The starting design is a 94-residue helical minibinder, set against a death-on-curing family toxin from a type II toxin-antitoxin system of Dermacoccus.

Target: MVFGEDVYPGILMKAAALVHSLAKNRALVDGNKRTALGAFWLFLALDGTHLVGSDDERYEFMLDVAAGGLDDVGVIAERLRDLTEPM

Starting design: SDREERVARLRRRSERIEEAYQEYKESGDADDLEALFTELMAYVAEVDEEAAAEVLELMDDDDDDEEADRRFIRFLDAVTSSGSFQEAAAAVRQ

In silico complex, binder last:
């Protein structure tokens, strides 16, 4: 659910926390990649947000998380702001 | 009414999803991530049982490569962009 103000940043911070947890549990991502991706995607969709961009951009985001380069929730939230749109 | 009962079920599922998210956020445990995914899939199945079955089929795909992952992402996008999913999600966001 997006109200165009404080709620949208809160939704992105919640999503960023989920991504951060997935990245810190690298063994989960390596062995449960589709589970992690599915949980992330469906959770965003219920909050009224979806990832945008090409197949390459979406996949590269996932690789960046798995490589451990996105380990700050605030940085992840900024990345998600560029990669998400209200549905 | 049947519609009111369905919306009530979806709201209860949404509450269970939020609870599962909080458990996973606190623990980081793989079992809690699986529980969260299970609750999300139950929501999808309530909206569109065939779409839920296809997601699970793609989860079990032995072709674990880049193109398979991209196919999975494209299917998730199609499911969540559908009118039935968006209508159901909007009904419970109120």
């Amino acid at each position: 659910m997006v109200f165009g103000e404080d709620v949208y940043p809160g939704i992105l911070m919640k999503a960023a926390a989920l991504v951060h947890s997935l990245a810190k549990n690298r063994a989960l991502v390596d062995g449960n990649k589709r589970t992690a991706l599915g949980a992330f995607w469906l959770f965003l969709a219920l909050d009224g947000t979806h990832l945008v961009g090409s197949d390459d951009e979406r996949y590269e985001f996932m690789l960046d998380v798995a490589a451990g380069g996105l380990d700050d929730v605030g940085v992840i939230a900024e990345r998600l702001r560029d990669l998400t749109e209200p549905m | 009414s049947d519609r009111e009962e369905r919306v009530a079920r979806l709201r209860r599922r949404s509450e269970r999803i939020e609870e599962a998210y909080q458990e996973y956020k606190e623990s980081g445990d793989a079992d809690d991530l699986e529980a969260l995914f299970t609750e999300l899939m139950a929501y999808v199945a309530e909206v569109d049982e065939e779409a839920a079955a296809e997601v699970l089929e793609l989860m079990d795909d032995d072709d674990d490569d880049e193109e398979a992952d991209r196919r999975f992402i494209r299917f998730l996008d199609a499911v969540t962009s559908s009118g039935s999913f968006q209508e159901a999600a909007a009904a419970v966001r109120q």

Binder helices 1, 2 and 4 cover a largely nonpolar target surface that includes L18, A39, W41, L42, F43 and L46. Acidic residues in and just before helix 4 meet target K33, R34 and R58.

Every structure and effect described here is computed, not measured. Each step edits the binder and is compared with the reference, the best design so far.

## Step 1: E34R and A68G

How do E34R and A68G affect the bound state?

Prediction: it is essentially unaltered, and the starting design remains the reference. Before and after, binder position 34 only grazes target T35, and position 68 target R34. Such marginal contact may explain why a charge reversal and a lost methyl group are tolerated.

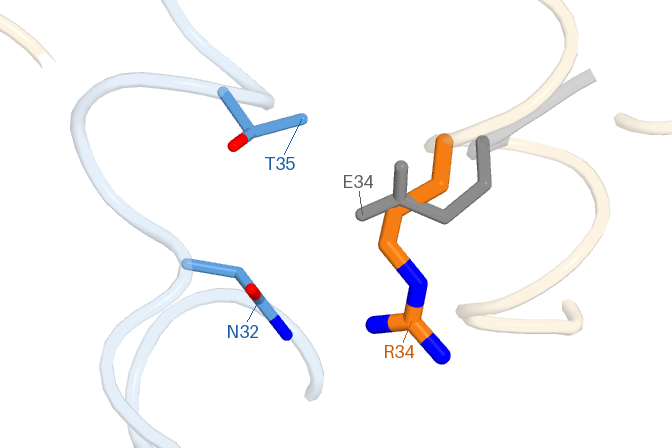
E34R near target N32 and T35, with the old side chain gray, the new one orange and target residues blue. Each close-up shows one of several predicted models, with close polar atoms joined by dashes; a bond that most other predictions lack is treated as absent in the text.

## Step 2: L36A and E66P

Are L36A and E66P harmful or helpful to the complex?

Prediction: very harmful, so neither is kept. The binder shifts. Its position 36 trades light contact with target L18 and A39 for a brush with L42, while position 66 loosens against target Y59. Alanine removes bulk and proline can disturb helix 4, so either could be responsible.

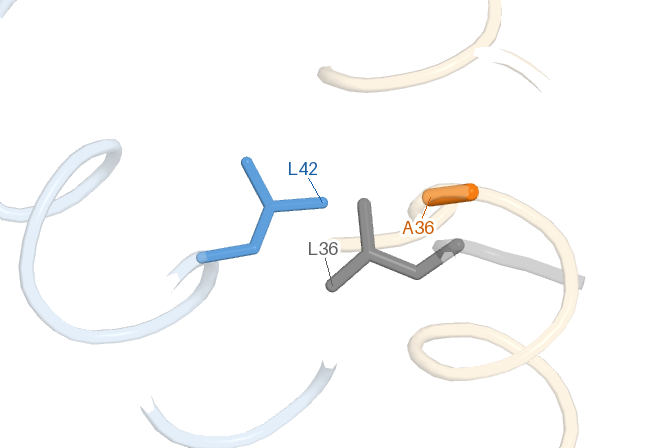
L36A near target L42, with the old binder overlaid on the new pose.

## Step 3: Y21R and I73M

Is the Y21R/I73M variant affinity-enhancing, affinity-reducing or neutral?

Prediction: affinity-enhancing, and it becomes the reference. Binder R21 loses tyrosine's hydrogen bond to the target K14 backbone, but lies against K14, F43 and now L18. Binder M73 keeps isoleucine's contacts with target L37 and W41 and adds R58 and Y59. Long, flexible side chains may fill these spaces better, though neither edit can be credited alone.

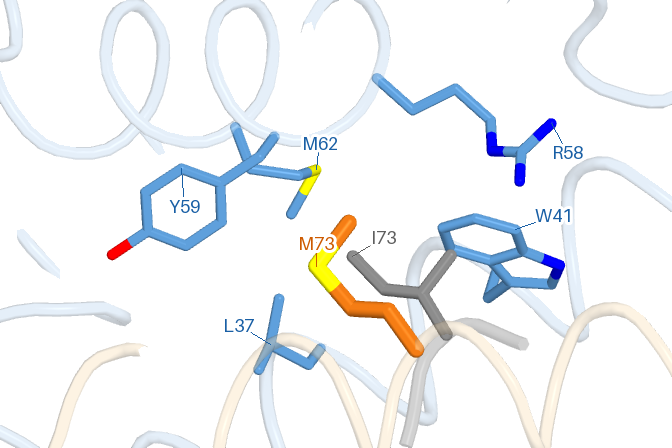
I73M among target L37, W41, R58, Y59 and M62.

## Step 4: K25M and F37N

Which label fits K25M with F37N: beneficial, detrimental or neutral?

Prediction: detrimental, and the reference stands. Binder M25 reaches target K14 and F43, where lysine only skimmed S21. Position 37, however, leaves target T35 and G38 for L18 and L22. Replacing an aromatic ring with a polar amide beside leucines plausibly outweighs any gain.

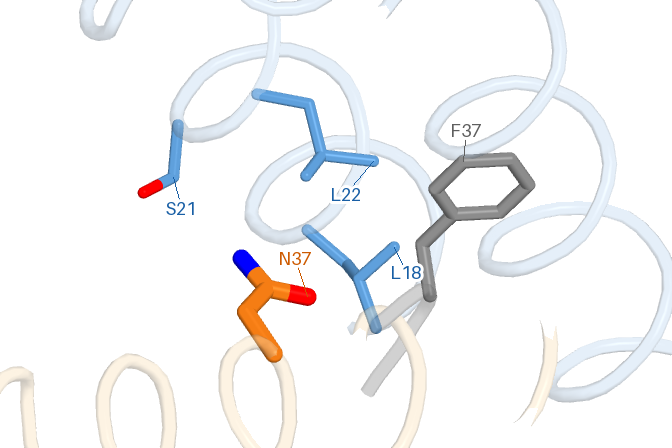
F37N near target L18, S21 and L22, with the old binder overlaid on the new pose.

## Step 5: Y24T and L40F

What do Y24T and L40F do to the bound state?

Prediction: it is strongly destabilised, and both are dropped. Binder Y24 spanned target L18, S21 and L22 and hydrogen-bonded to N25; in a shifted pose, threonine meets L18 and F43. Binder L40 nestled among target A39, L42, F43 and L46, whereas phenylalanine retains only L42. One replacement may be too small, the other too bulky.

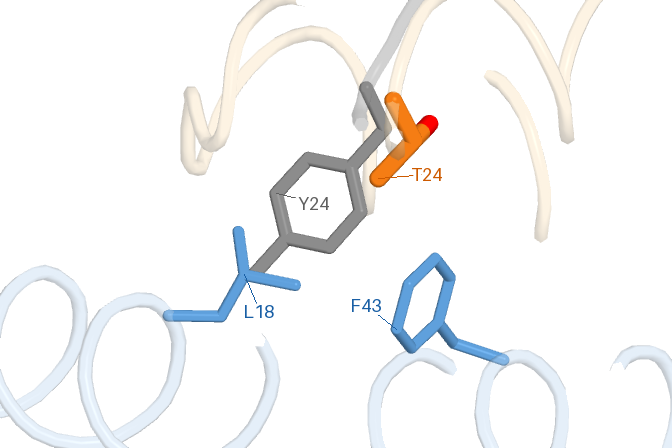
Y24T near target L18 and F43, with the old binder overlaid on the new pose.

## Step 6: L40I and F72M

Do L40I and F72M help or harm the complex?

Prediction: they harm it greatly and are discarded. The variant cannot be placed reliably, so its contacts are unknown. Isoleucine branches closer to the backbone and may fit leucine's niche poorly. Methionine also replaces the ring that lay against target R34, L37 and G38.

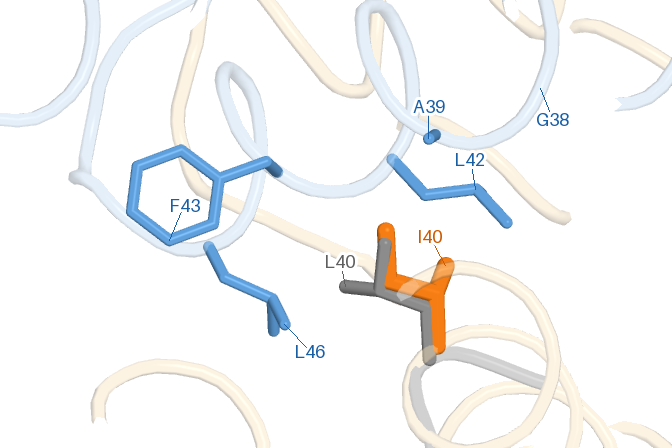
L40I by target G38, A39, L42, F43 and L46, with the variant overlaid on the earlier pose.

## Step 7: D63S and F72Q

Does D63S with F72Q raise affinity, lower it or leave it alone?

Prediction: affinity is about the same, and the reference stays. Binder position 63 still hydrogen-bonds to target R34 through its backbone, which needs no particular side chain. Binder Q72 loses target G38, keeps R34 and L37, and bonds to the R34 backbone. The ring seems dispensable, casting more suspicion on L40I in step 6.

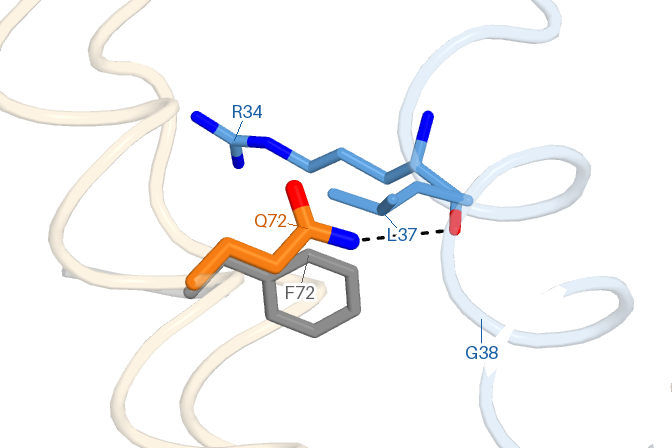
F72Q beside target R34, L37 and G38.

## Step 8: L33S and D77S

Are L33S and D77S beneficial, detrimental or neutral?

Prediction: highly detrimental, so neither carries forward. Binder L33 rested on target L22 and A36, while serine makes only glancing contacts. Position 77 moves from target W41 to L51. Lost nonpolar coverage at 33 is a plausible cause, though not isolated.

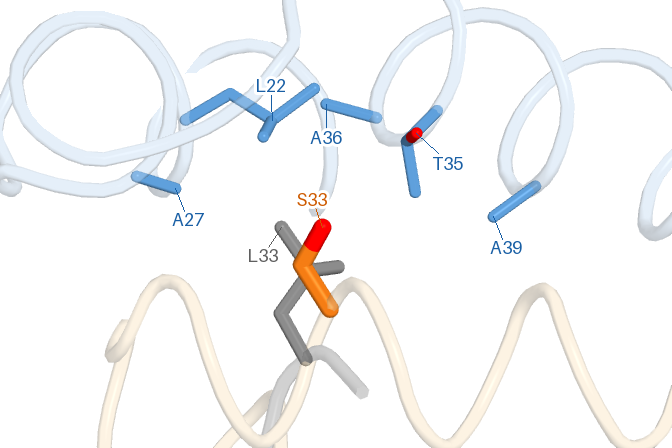
L33S near target L22, A27, T35, A36 and A39.

## Step 9: L36I and E66Y

How does the bound state respond to L36I and E66Y?

Prediction: it is greatly destabilised, and the reference holds. Binder Y66 stays against target Y59 and adds a hydrogen bond to D56. But isoleucine at 36 loses leucine's hold on target L18 and A39, suggesting that shape matters there as well as hydrophobicity.

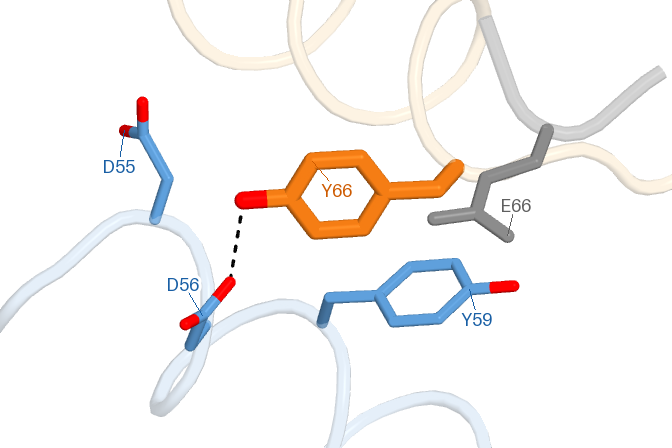
E66Y beside target D55, D56 and Y59.

## Step 10: L40A and R93N

Is L40A with R93N harmful or helpful?

Prediction: very harmful, and the pair is set aside. No trustworthy pose emerges. Binder R93 had touched target G48, but the likelier cause is position 40, where alanine would leave a hollow by target L42 and F43. Larger, differently branched and smaller replacements have all accompanied large losses.

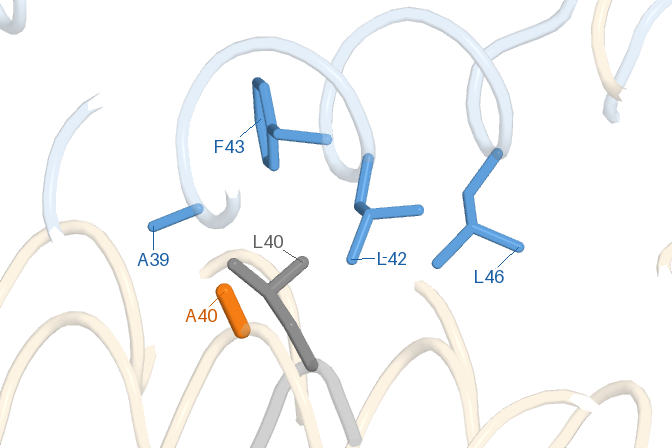
L40A facing target A39, L42, F43 and L46.

## Step 11: R21L and L36I

Is R21L/L36I affinity-enhancing, affinity-reducing or neutral?

Prediction: affinity-reducing, and not retained. Binder L21 keeps target L18 and F43 but loses K14, and I36 merely brushes target A39. Both variants carrying L36I fare worse, which points toward that edit without clearing its partners.

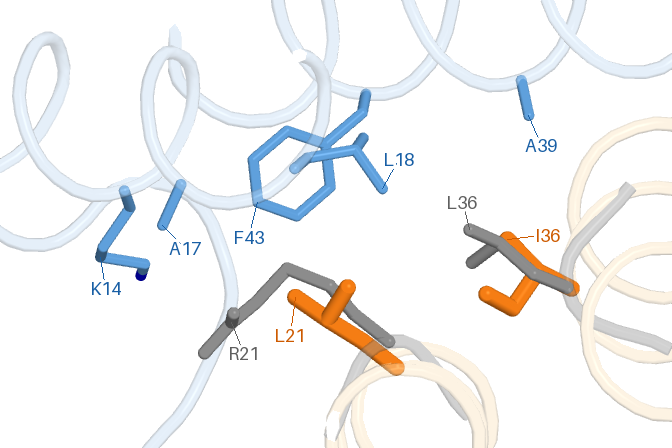
R21L and L36I near target K14, A17, L18, A39 and F43.

## Step 12: E18I and R93Y

Should E18I with R93Y be called beneficial, detrimental or neutral?

Prediction: detrimental, leaving the reference unchanged. Binder position 93 swaps target G48 for L46, while position 18 loses contact with target K14. Glutamate probably suits that positively charged neighbour better than isoleucine does.

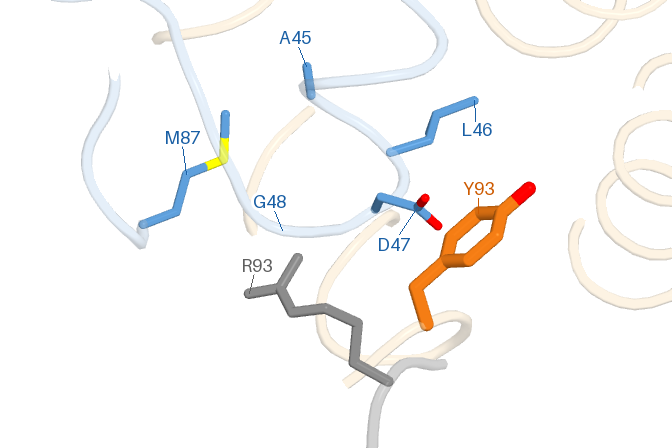
R93Y near target A45, L46, D47, G48 and M87.

## Step 13: E34S and R74A

What is the impact of E34S and R74A on the bound state?

Prediction: it is destabilised, and both are left behind. The binder loses the hydrogen bond from E34 to target T35 and the salt bridge from R74 to target D55. Since position 34 tolerated a change in step 1, the salt bridge is the likelier cost.

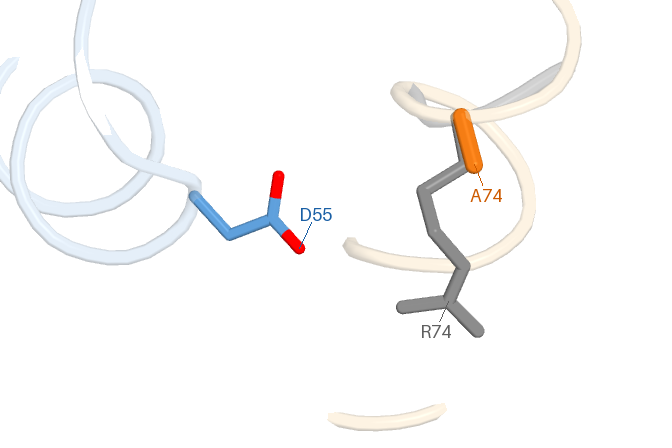
R74A opposite target D55.

## Step 14: K25T and M59Q

Are K25T and M59Q helpful or harmful?

Prediction: neither; they are roughly neutral and not adopted. Binder position 25 still only skims the target around S21. Binder Q59 stays against target R34 and replaces methionine's packing against T35 with a hydrogen bond, perhaps an even trade.

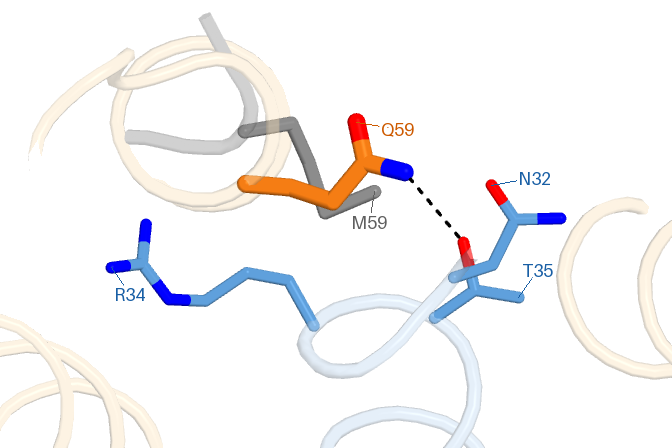
M59Q beside target N32, R34 and T35.

## Step 15: I17V and F37T

Do I17V and F37T enhance affinity, reduce it or have no effect?

Prediction: they reduce it sharply, and the reference stays. The binder moves, with position 17 losing target F43 and position 37 losing T35 and G38. Both replacements are smaller and make only faint contacts, suggesting an underfilled interface.

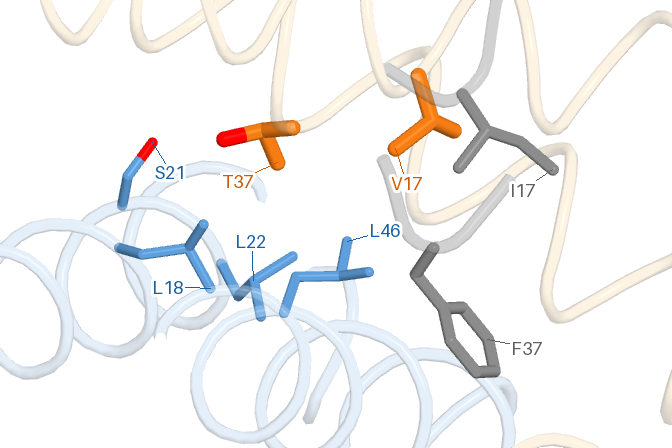
F37T and I17V near target L18, S21, L22 and L46, with the old binder overlaid on the new pose.

## Step 16: A30D and R93L

Which describes A30D with R93L: beneficial, detrimental or neutral?

Prediction: beneficial, making this the new reference. Binder position 30 has no stable target contact before or after. L93 lightly touches target V7, G48 and M87, where arginine lay against G48. Elsewhere, binder E18 regains a salt bridge with target K14. The edited residues' own contacts do little to explain the gain.

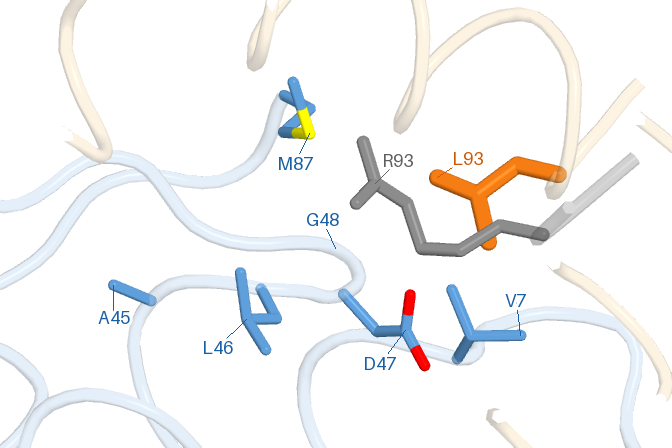
R93L near target V7, A45, L46, D47, G48 and M87.

## Step 17: F37I and M59F

How do F37I and M59F change the bound state?

Prediction: it is strongly destabilised, so neither is kept. Binder I37 retains target T35 but trades G38 for A39, while F59 adds G38 to methionine's R34 and T35. Binder M73 loses target R58 and M62. The new ring apparently cannot stand in for the old one, and may itself crowd the site.

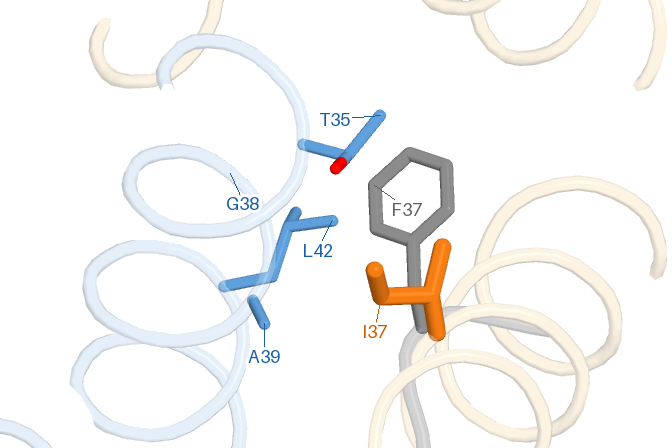
F37I beside target T35, G38, A39 and L42.

## Step 18: Y24F and L76K

Are Y24F and L76K harmful or helpful?

Prediction: very harmful, and both are rejected. No dependable pose is found. Y24F removes the hydroxyl, probably the source of the hydrogen bond to target N25, while L76K puts a charge where leucine met target L42. Either could be costly.

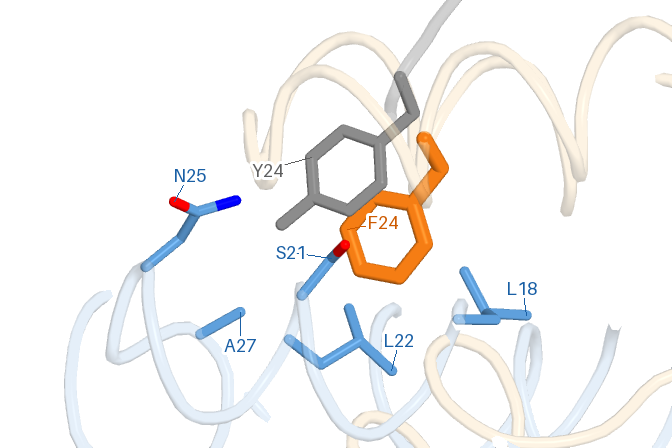
Y24F by target L18, S21, L22, N25 and A27, with the variant overlaid on the earlier pose.

## What this target wants

The best design comes from step 16 and carries Y21R, A30D, I73M and R93L. It is predicted to be far better than the start, with a confidently modelled interface.

Final design: SDREERVARLRRRSERIEEARQEYKESGDDDDLEALFTELMAYVAEVDEEAAAEVLELMDDDDDDEEADRRFMRFLDAVTSSGSFQEAAAAVLQ

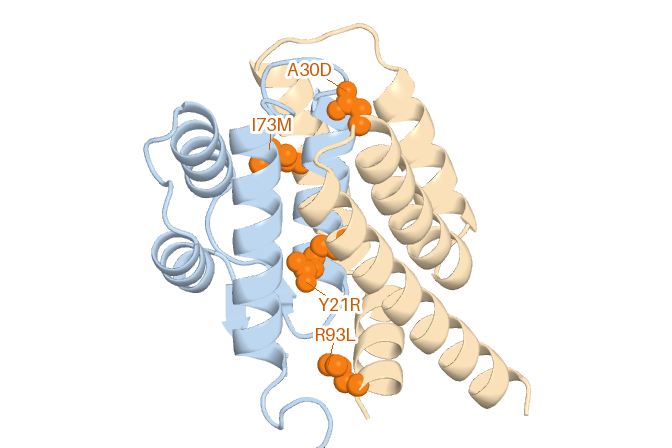
The final complex, with the target pale blue, the binder pale orange and changed side chains as orange spheres.

Because edits came in pairs, single-position preferences are inferences. The predictions favor a closely fitted nonpolar core on binder helix 2: L33 against target L22 and A36, L36 against L18 and A39, F37 over T35 and G38, and L40 among A39, L42, F43 and L46. Around it, they favor keeping binder I17, Y24 and L76, with long, flexible R21 and M73.

At the edges, they favor binder E18 opposite target K14, R74 opposite D55, and the D30/L93 pair. Binder positions 25, 34, 59, 63, 68 and 72 each tolerate at least one replacement. The changes to avoid are those that shrink the core residues, make them polar or alter their shape, even by as little as leucine to isoleucine.